# Substitutions in a helical minibinder against a Nocardia LysR-type protein

The target is an HTH lysR-type domain-containing protein from Nocardia, possibly a single domain of it, and the binder is a 75-residue minibinder.

Target sequence: MLDLYQLAQFLEVAEQLSFTGAARKLHVTQQTLSTAVQRLERQLGVTLFERTTRRVVLTDAGRALRDGSRTLLMVSREVTTRTQQADNTSRPSD

Starting design: SSDADDSRNIRRFAKIIIPLAKQVLRRLEDFIERYADDEEERERYEKLKEQLKDLIRKFKKIADAADDDDDDDDQ

Co-folded model of the target and the binder:
């Protein structure tokens, strides 16, 4: 099943246009990140990065996923952060 | 890969993304119900909710439009 962590891995590569840079930020090896992205491509049945270039370039599907991932991850992070803040300041009792 | 294969792959892609986006939308709705007490905060979260709904609508249009276009084979 597709999850938000897979999207976060993809989005970091898509934002940096660099597997090495994204892997460093995510604290994984470049090889691990490349394998994770290839697995995501297989799950979705699309190619997210152009295969014919030496530079990191998004496909049309890659751009659509990037834009969607930005929204999905932004909302997820906001909800998580605000829920944690509410728990820290005092939760309403049942 | 042909244009027809790319269109089917993009439709499948959209159909896979929609459930994840709906899950995130439900988490936001649950958060608003439980924690968003301030009127300015609620307005901000309603805006985020509309952004998610627009994203889901966009992917649904991609998936539905491709289904309609598959009628070019009348066999």

Every structure and binding effect described here is computed rather than measured.

The starting design lays two helices against a largely nonpolar surface. On helix 1, N9 hydrogen-bonds to the backbone of target G45, while F13, I16, I17 and L20 cover a patch formed by target L2, L4, L7, L44, V46 and L65. Farther along, V24, L28, F31 and Y35 follow the target helix from L72 to A86. On helix 2, L52 and L55 meet the target between G68 and V75, and E41, R44 and Y45 engage the charged target residues E78 and R82.

Each trial modifies the baseline, meaning the best design so far, and is compared with it.

## Trial 1: R27L and Y45K

Together, R27L and Y45K are predicted to weaken binding greatly. In the baseline, R27 only grazes the target, whereas Y45 hydrogen-bonds to target E78 and R82. Lysine would remove the ring and bring positive charge near target R82, but the variant cannot be placed reliably, so the cause is uncertain. Neither substitution is kept.

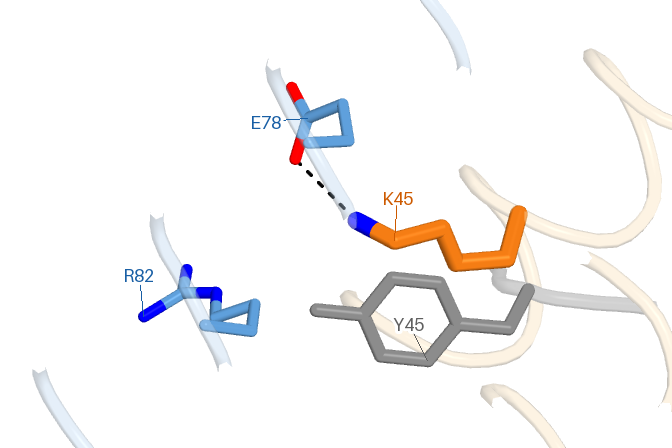
Y45K beside target E78 and R82, with the old side chain in gray, the new in orange and target residues in blue. These views use one predicted model apiece and draw its polar contacts as dashes; the description keeps to bonds found in a majority of the models.

## Trial 2: F13W and I16F

Modelling estimates that F13W with I16F diminishes binding. Tryptophan at 13 keeps target L44 and L65 but trades V46 for A64. Where I16 rested against target L2 and L44, phenylalanine makes only glancing contact, suggesting that a rigid ring fits there less well than a branched chain. The baseline stands.

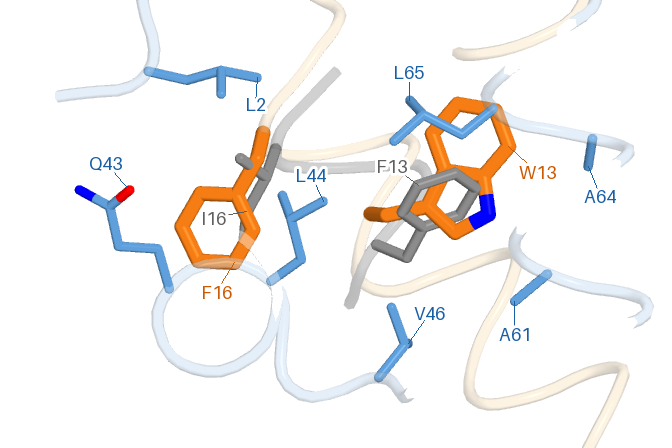
F13W and I16F among target L2, Q43, L44, V46, A61, A64 and L65.

## Trial 3: I17V and L55T

If I17V and L55T are introduced, binding is expected to improve. On helix 1, residue 17 keeps target L65 but releases L44; on helix 2, residue 55 keeps target G68 but releases T71 and L72. Binder A21 now reaches target L72, while binder L52 loses target V75. Smaller side chains may let the helices settle differently, though neither can be credited alone. Both are carried forward.

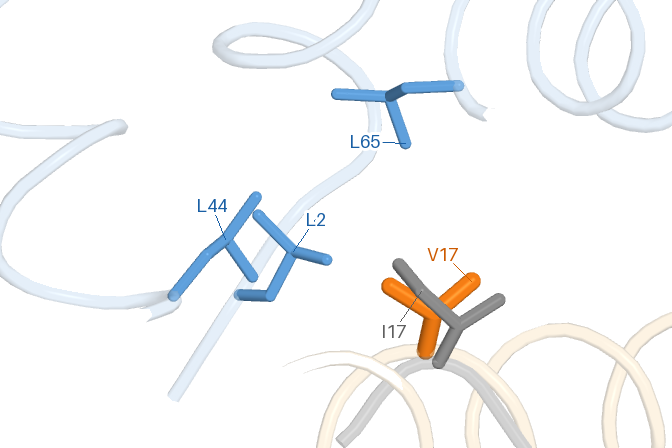
I17V with target L2, L44 and L65.

## Trial 4: I10G and Q51M

Predicted binding improves after I10G and Q51M. Position 10 has no lasting target contact in either form. On helix 2, Q51 only brushed target T71 and M74, whereas methionine lies against M74. Binder L48 shifts from target M74 to V75, which binder L52 also regains. Better nonpolar packing is a plausible cause, although the glycine's share is unknown. Both substitutions join the baseline.

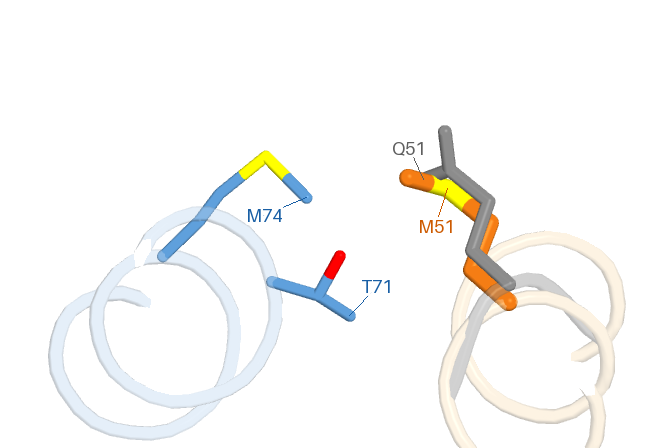
Q51M beside target T71 and M74.

## Trial 5: I16V and F59V

The variant with I16V and F59V shows poorer predicted binding. Valine at 16 still meets target L2 and L44, and binder L20 gains target D3. On helix 2, however, replacing F59 removes its contact with target G68. Glycine has no side chain to offer, so reaching it may take a longer partner than valine. The pair is dropped.

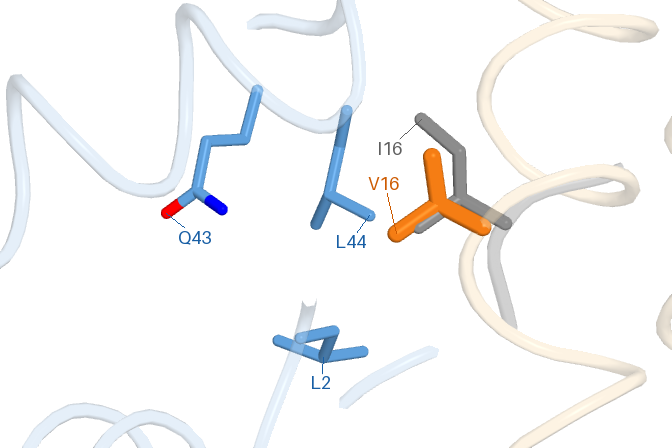
I16V with target L2, Q43 and L44.

## Trial 6: Y45R and L48W

Set against the baseline, Y45R with L48W is predicted to bind worse. Tryptophan at 48 retains target V75 and adds E78. Arginine at 45 forfeits the tyrosine's hydrogen bonds to target E78 and R82 and puts its charge close to R82. That repulsion may outweigh the added packing, and the baseline stays.

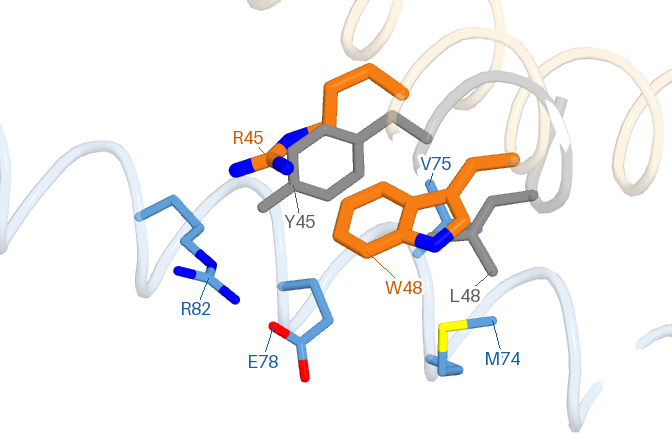
L48W and Y45R with target M74, V75, E78 and R82.

## Trial 7: D6R and E41M

D6R and E41M leave predicted binding essentially unchanged. Position 6, early in helix 1, holds no target contact before or after. Methionine at 41 gives up the salt bridge to target R82, while binder R12 gains a hydrogen bond to the backbone of target R42. The bridge is either modest in value or compensated here. Neither substitution is retained.

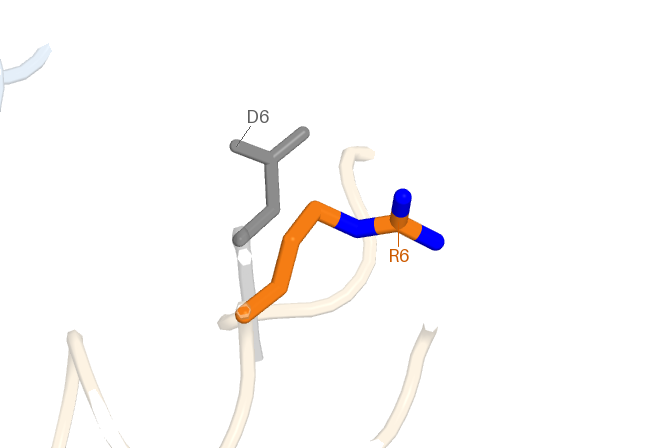
D6R, with no target residue near enough to be drawn.

## Trial 8: R12Q and R27Q

Modelling estimates that R12Q with R27Q makes little difference to binding. Glutamine at 12, on helix 1, preserves the arginine's hydrogen bond to the backbone of target Q43 and its contact with L44, and adds G45. This role apparently needs no charge. Residue 27 skims target V79 in both forms. The baseline is unchanged.

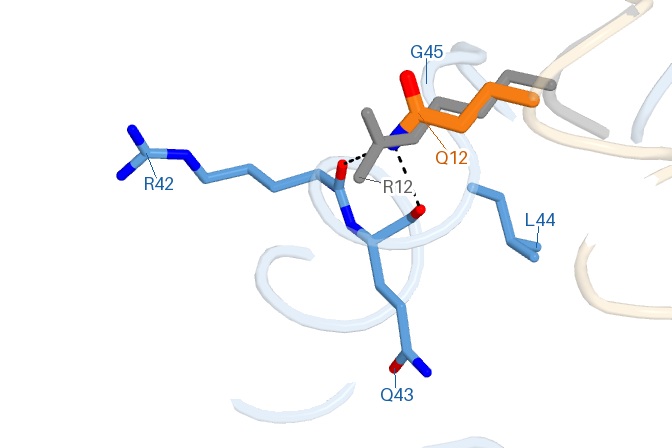
R12Q beside target R42, Q43, L44 and G45.

## Trial 9: R27K and E41A

If R27K and E41A are introduced, binding is expected to weaken. Lysine, like arginine, only grazes target V79, while alanine removes the salt bridge to target R82. That bridge also disappeared in trial 7 without a net penalty, so the contacts do not fully explain the decline. The pair is set aside.

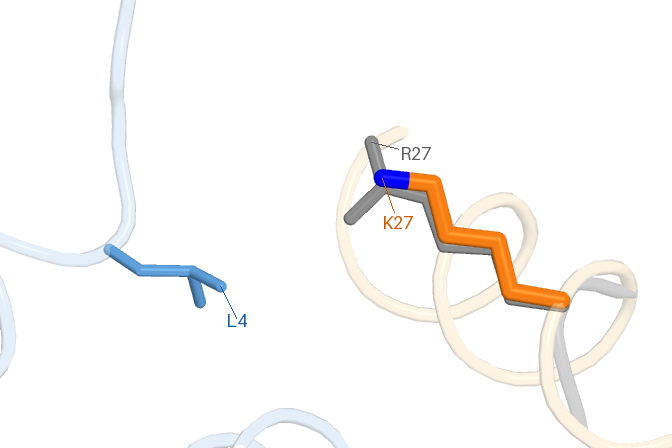
R27K with target L4.

## Trial 10: R12Q

Predicted binding after R12Q alone is about the same. Glutamine again keeps the backbone hydrogen bond to target Q43 and the contact with L44, and now also bonds to the backbone of R42. Its amide seems an adequate replacement donor, but the extra bond brings no evident gain. R12 stays.

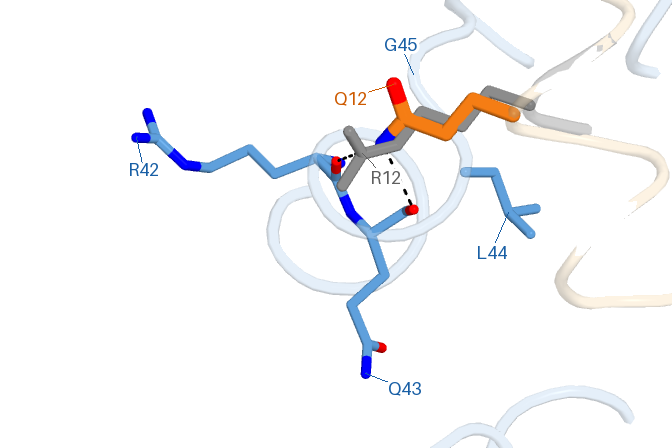
R12Q with target R42, Q43, L44 and G45.

## Trial 11: F59Y

The F59Y variant shows better predicted binding. Phenylalanine simply rested on target G68; tyrosine lies against both A64 and G68 and hydrogen-bonds to their backbone. These small target residues probably leave the main chain accessible to the added hydroxyl.

Elsewhere, binder L20 gains target D3, while binder V24, T55 and I62 lose target L72, G68 and A64, respectively. The substitution is made alone, so the net benefit belongs to it, and Y59 enters the baseline.

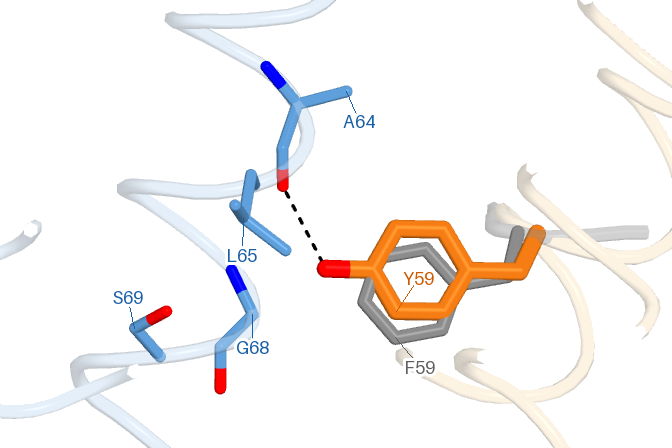
F59Y beside target A64, L65, G68 and S69.

## Trial 12: V17D and R27K

Compared with the baseline, V17D with R27K is predicted to bind far worse. V17 had been tucked against target L2 and L65, and in this baseline R27 hydrogen-bonds to target S76 and T80. No dependable arrangement emerges for the variant. Burying an aspartate among leucines is a likely cost, though lysine may also fail to replace the arginine's bonds. Both are discarded.

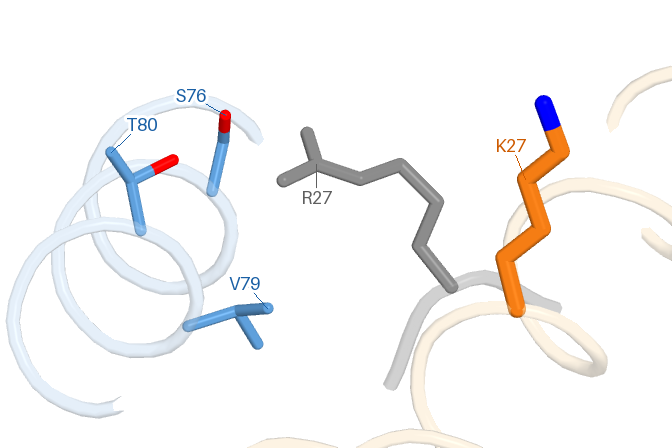
R27K with target S76, V79 and T80, the variant superimposed on the earlier design's pose.

## Trial 13: R12K and F13W

R12K and F13W leave computed binding about where it was. Lysine loses the arginine's hold on target Q43 and L44. Tryptophan keeps target L44, V46 and L65 and extends to A61 and A64, while binder L48 loses target V75. Gains and losses may cancel, and the baseline is retained.

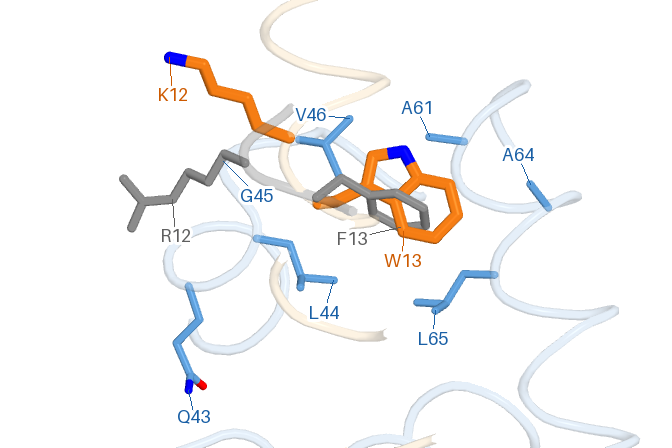
F13W and R12K among target Q43, L44, G45, V46, A61, A64 and L65.

## Trial 14: I16S and E41D

Modelling estimates that I16S with E41D reduces binding. Small, polar serine scarcely reaches target L2, Q43 and L44, which isoleucine covered, and the shorter aspartate no longer forms a salt bridge with target R82. Either loss could contribute, despite new contacts from binder R12 to target R42 and G45. Neither substitution is kept.

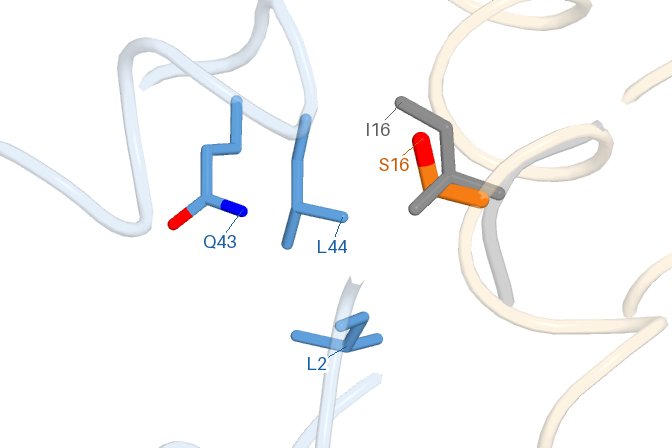
I16S beside target L2, Q43 and L44.

## Trial 15: Y45L and D69R

If Y45L and D69R are introduced, binding is expected to stay about the same. Leucine gives up the tyrosine's contacts with target E78 and R82, and binder loop residue 69 makes no lasting contact either way. Binder R12 gains a backbone hydrogen bond to target R42. The tyrosine thus appears dispensable here, hinting that trials 1 and 6 suffered from the positive charge or the accompanying substitutions. The baseline stands.

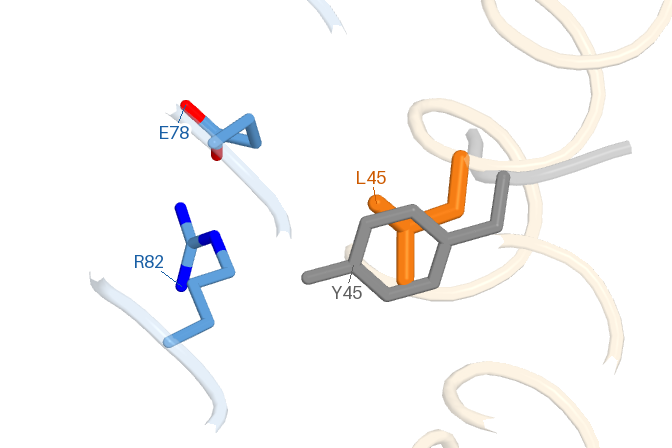
Y45L with target E78 and R82.

## Trial 16: R12W and I16F

Predicted binding after R12W and I16F is sharply reduced. Tryptophan loses the backbone hydrogen bond to target Q43 and spreads over L44, V46, A61 and L65. Binder F13, apparently displaced, surrenders target L44, V46 and L65 and meets A64 instead. Phenylalanine at 16 keeps target L2 and L44 but not Q43. The rings may be competing for one patch, and the pair is dropped.

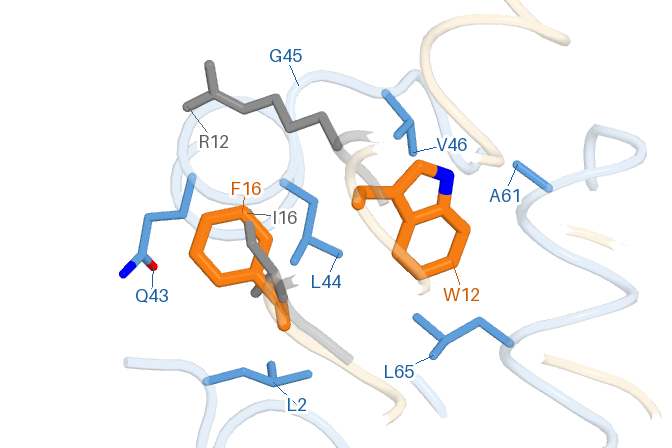
R12W and I16F among target L2, Q43, L44, G45, V46, A61 and L65.

## Trial 17: R12F

The R12F variant shows much poorer predicted binding. The phenyl ring cannot hydrogen-bond to the backbone of target Q43 and only skims L44; farther away, binder R27 loses its bond to target S76. Lysine also lost the local contacts in trial 13, alongside F13W, without a net penalty, so the ring itself may be poorly accommodated. R12 remains.

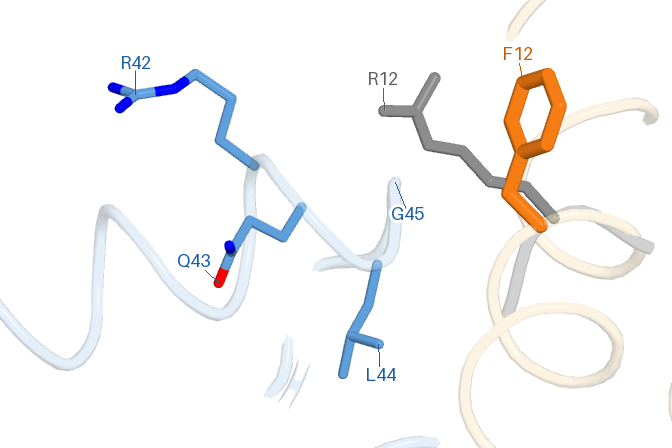
R12F beside target R42, Q43, L44 and G45.

## Trial 18: R12K and Y59R

Relative to the baseline, R12K with Y59R is predicted to bind far worse. The original residues hydrogen-bond to the target backbone, R12 at Q43 and Y59 at A64 and G68, but the variant's placement is too uncertain to assign new contacts. Because R12K was tolerated alongside F13W, suspicion falls on exchanging the ring at 59 for a flexible, charged chain, or on disturbing both sites together. Neither substitution is adopted.

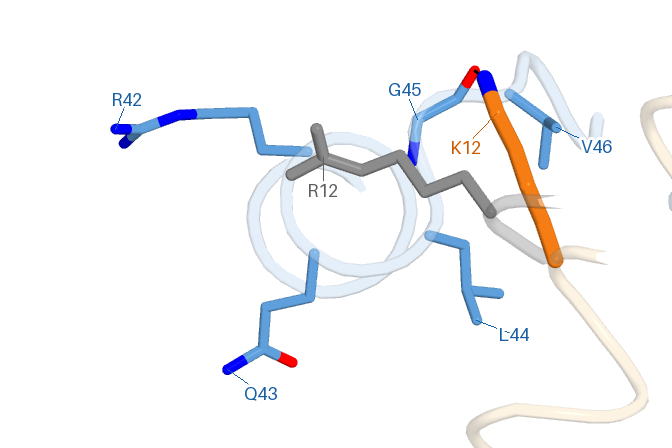
R12K with target R42, Q43, L44, G45 and V46.

## The resulting design

The best design comes from trial 11 and carries I10G, I17V, Q51M, L55T and F59Y. It is predicted to bind far better than the starting design, and its interface is modelled with confidence.

Final design: SSDADDSRNGRRFAKIVIPLAKQVLRRLEDFIERYADDEEERERYEKLKEMLKDTIRKYKKIADAADDDDDDDDQ

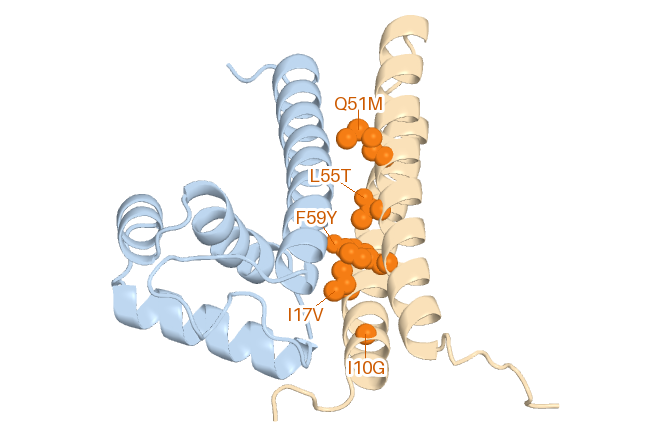
The whole final complex, with the target in pale blue, the binder in pale orange and side chains that differ from the start as orange spheres.

## What this target wants from a binder

The predictions favor a long nonpolar face with hydrogen bonds at its edges. On helix 1, F13, I16, V17 and L20 cover the leucine-rich patch around target L2, L44 and L65, and A21, V24, L28, F31 and Y35 continue along the target helix. On helix 2, L48, M51 and L52 supply nonpolar side chains around target M74 and V75. Smaller residues at 17 and 55 are favored as a pair, as is M51 together with G10.

The clearest single gain is tyrosine at 59, whose ring and hydroxyl suit the backbone at target A64 and G68. Binder N9 and R12 also bond to the target backbone, and glutamine serves about as well at 12. Binder R27 bonds to target S76 and T80. Binder E41 and Y45 engage the charged patch at target E78 and R82, though each can be replaced without net cost in one pairing.

The predictions disfavor aromatic residues at 12 most directly. Evidence from paired substitutions also argues against aspartate at 17, positive charge at 45, valine or arginine at 59, and exchanging isoleucine at 16 for phenylalanine, valine or serine.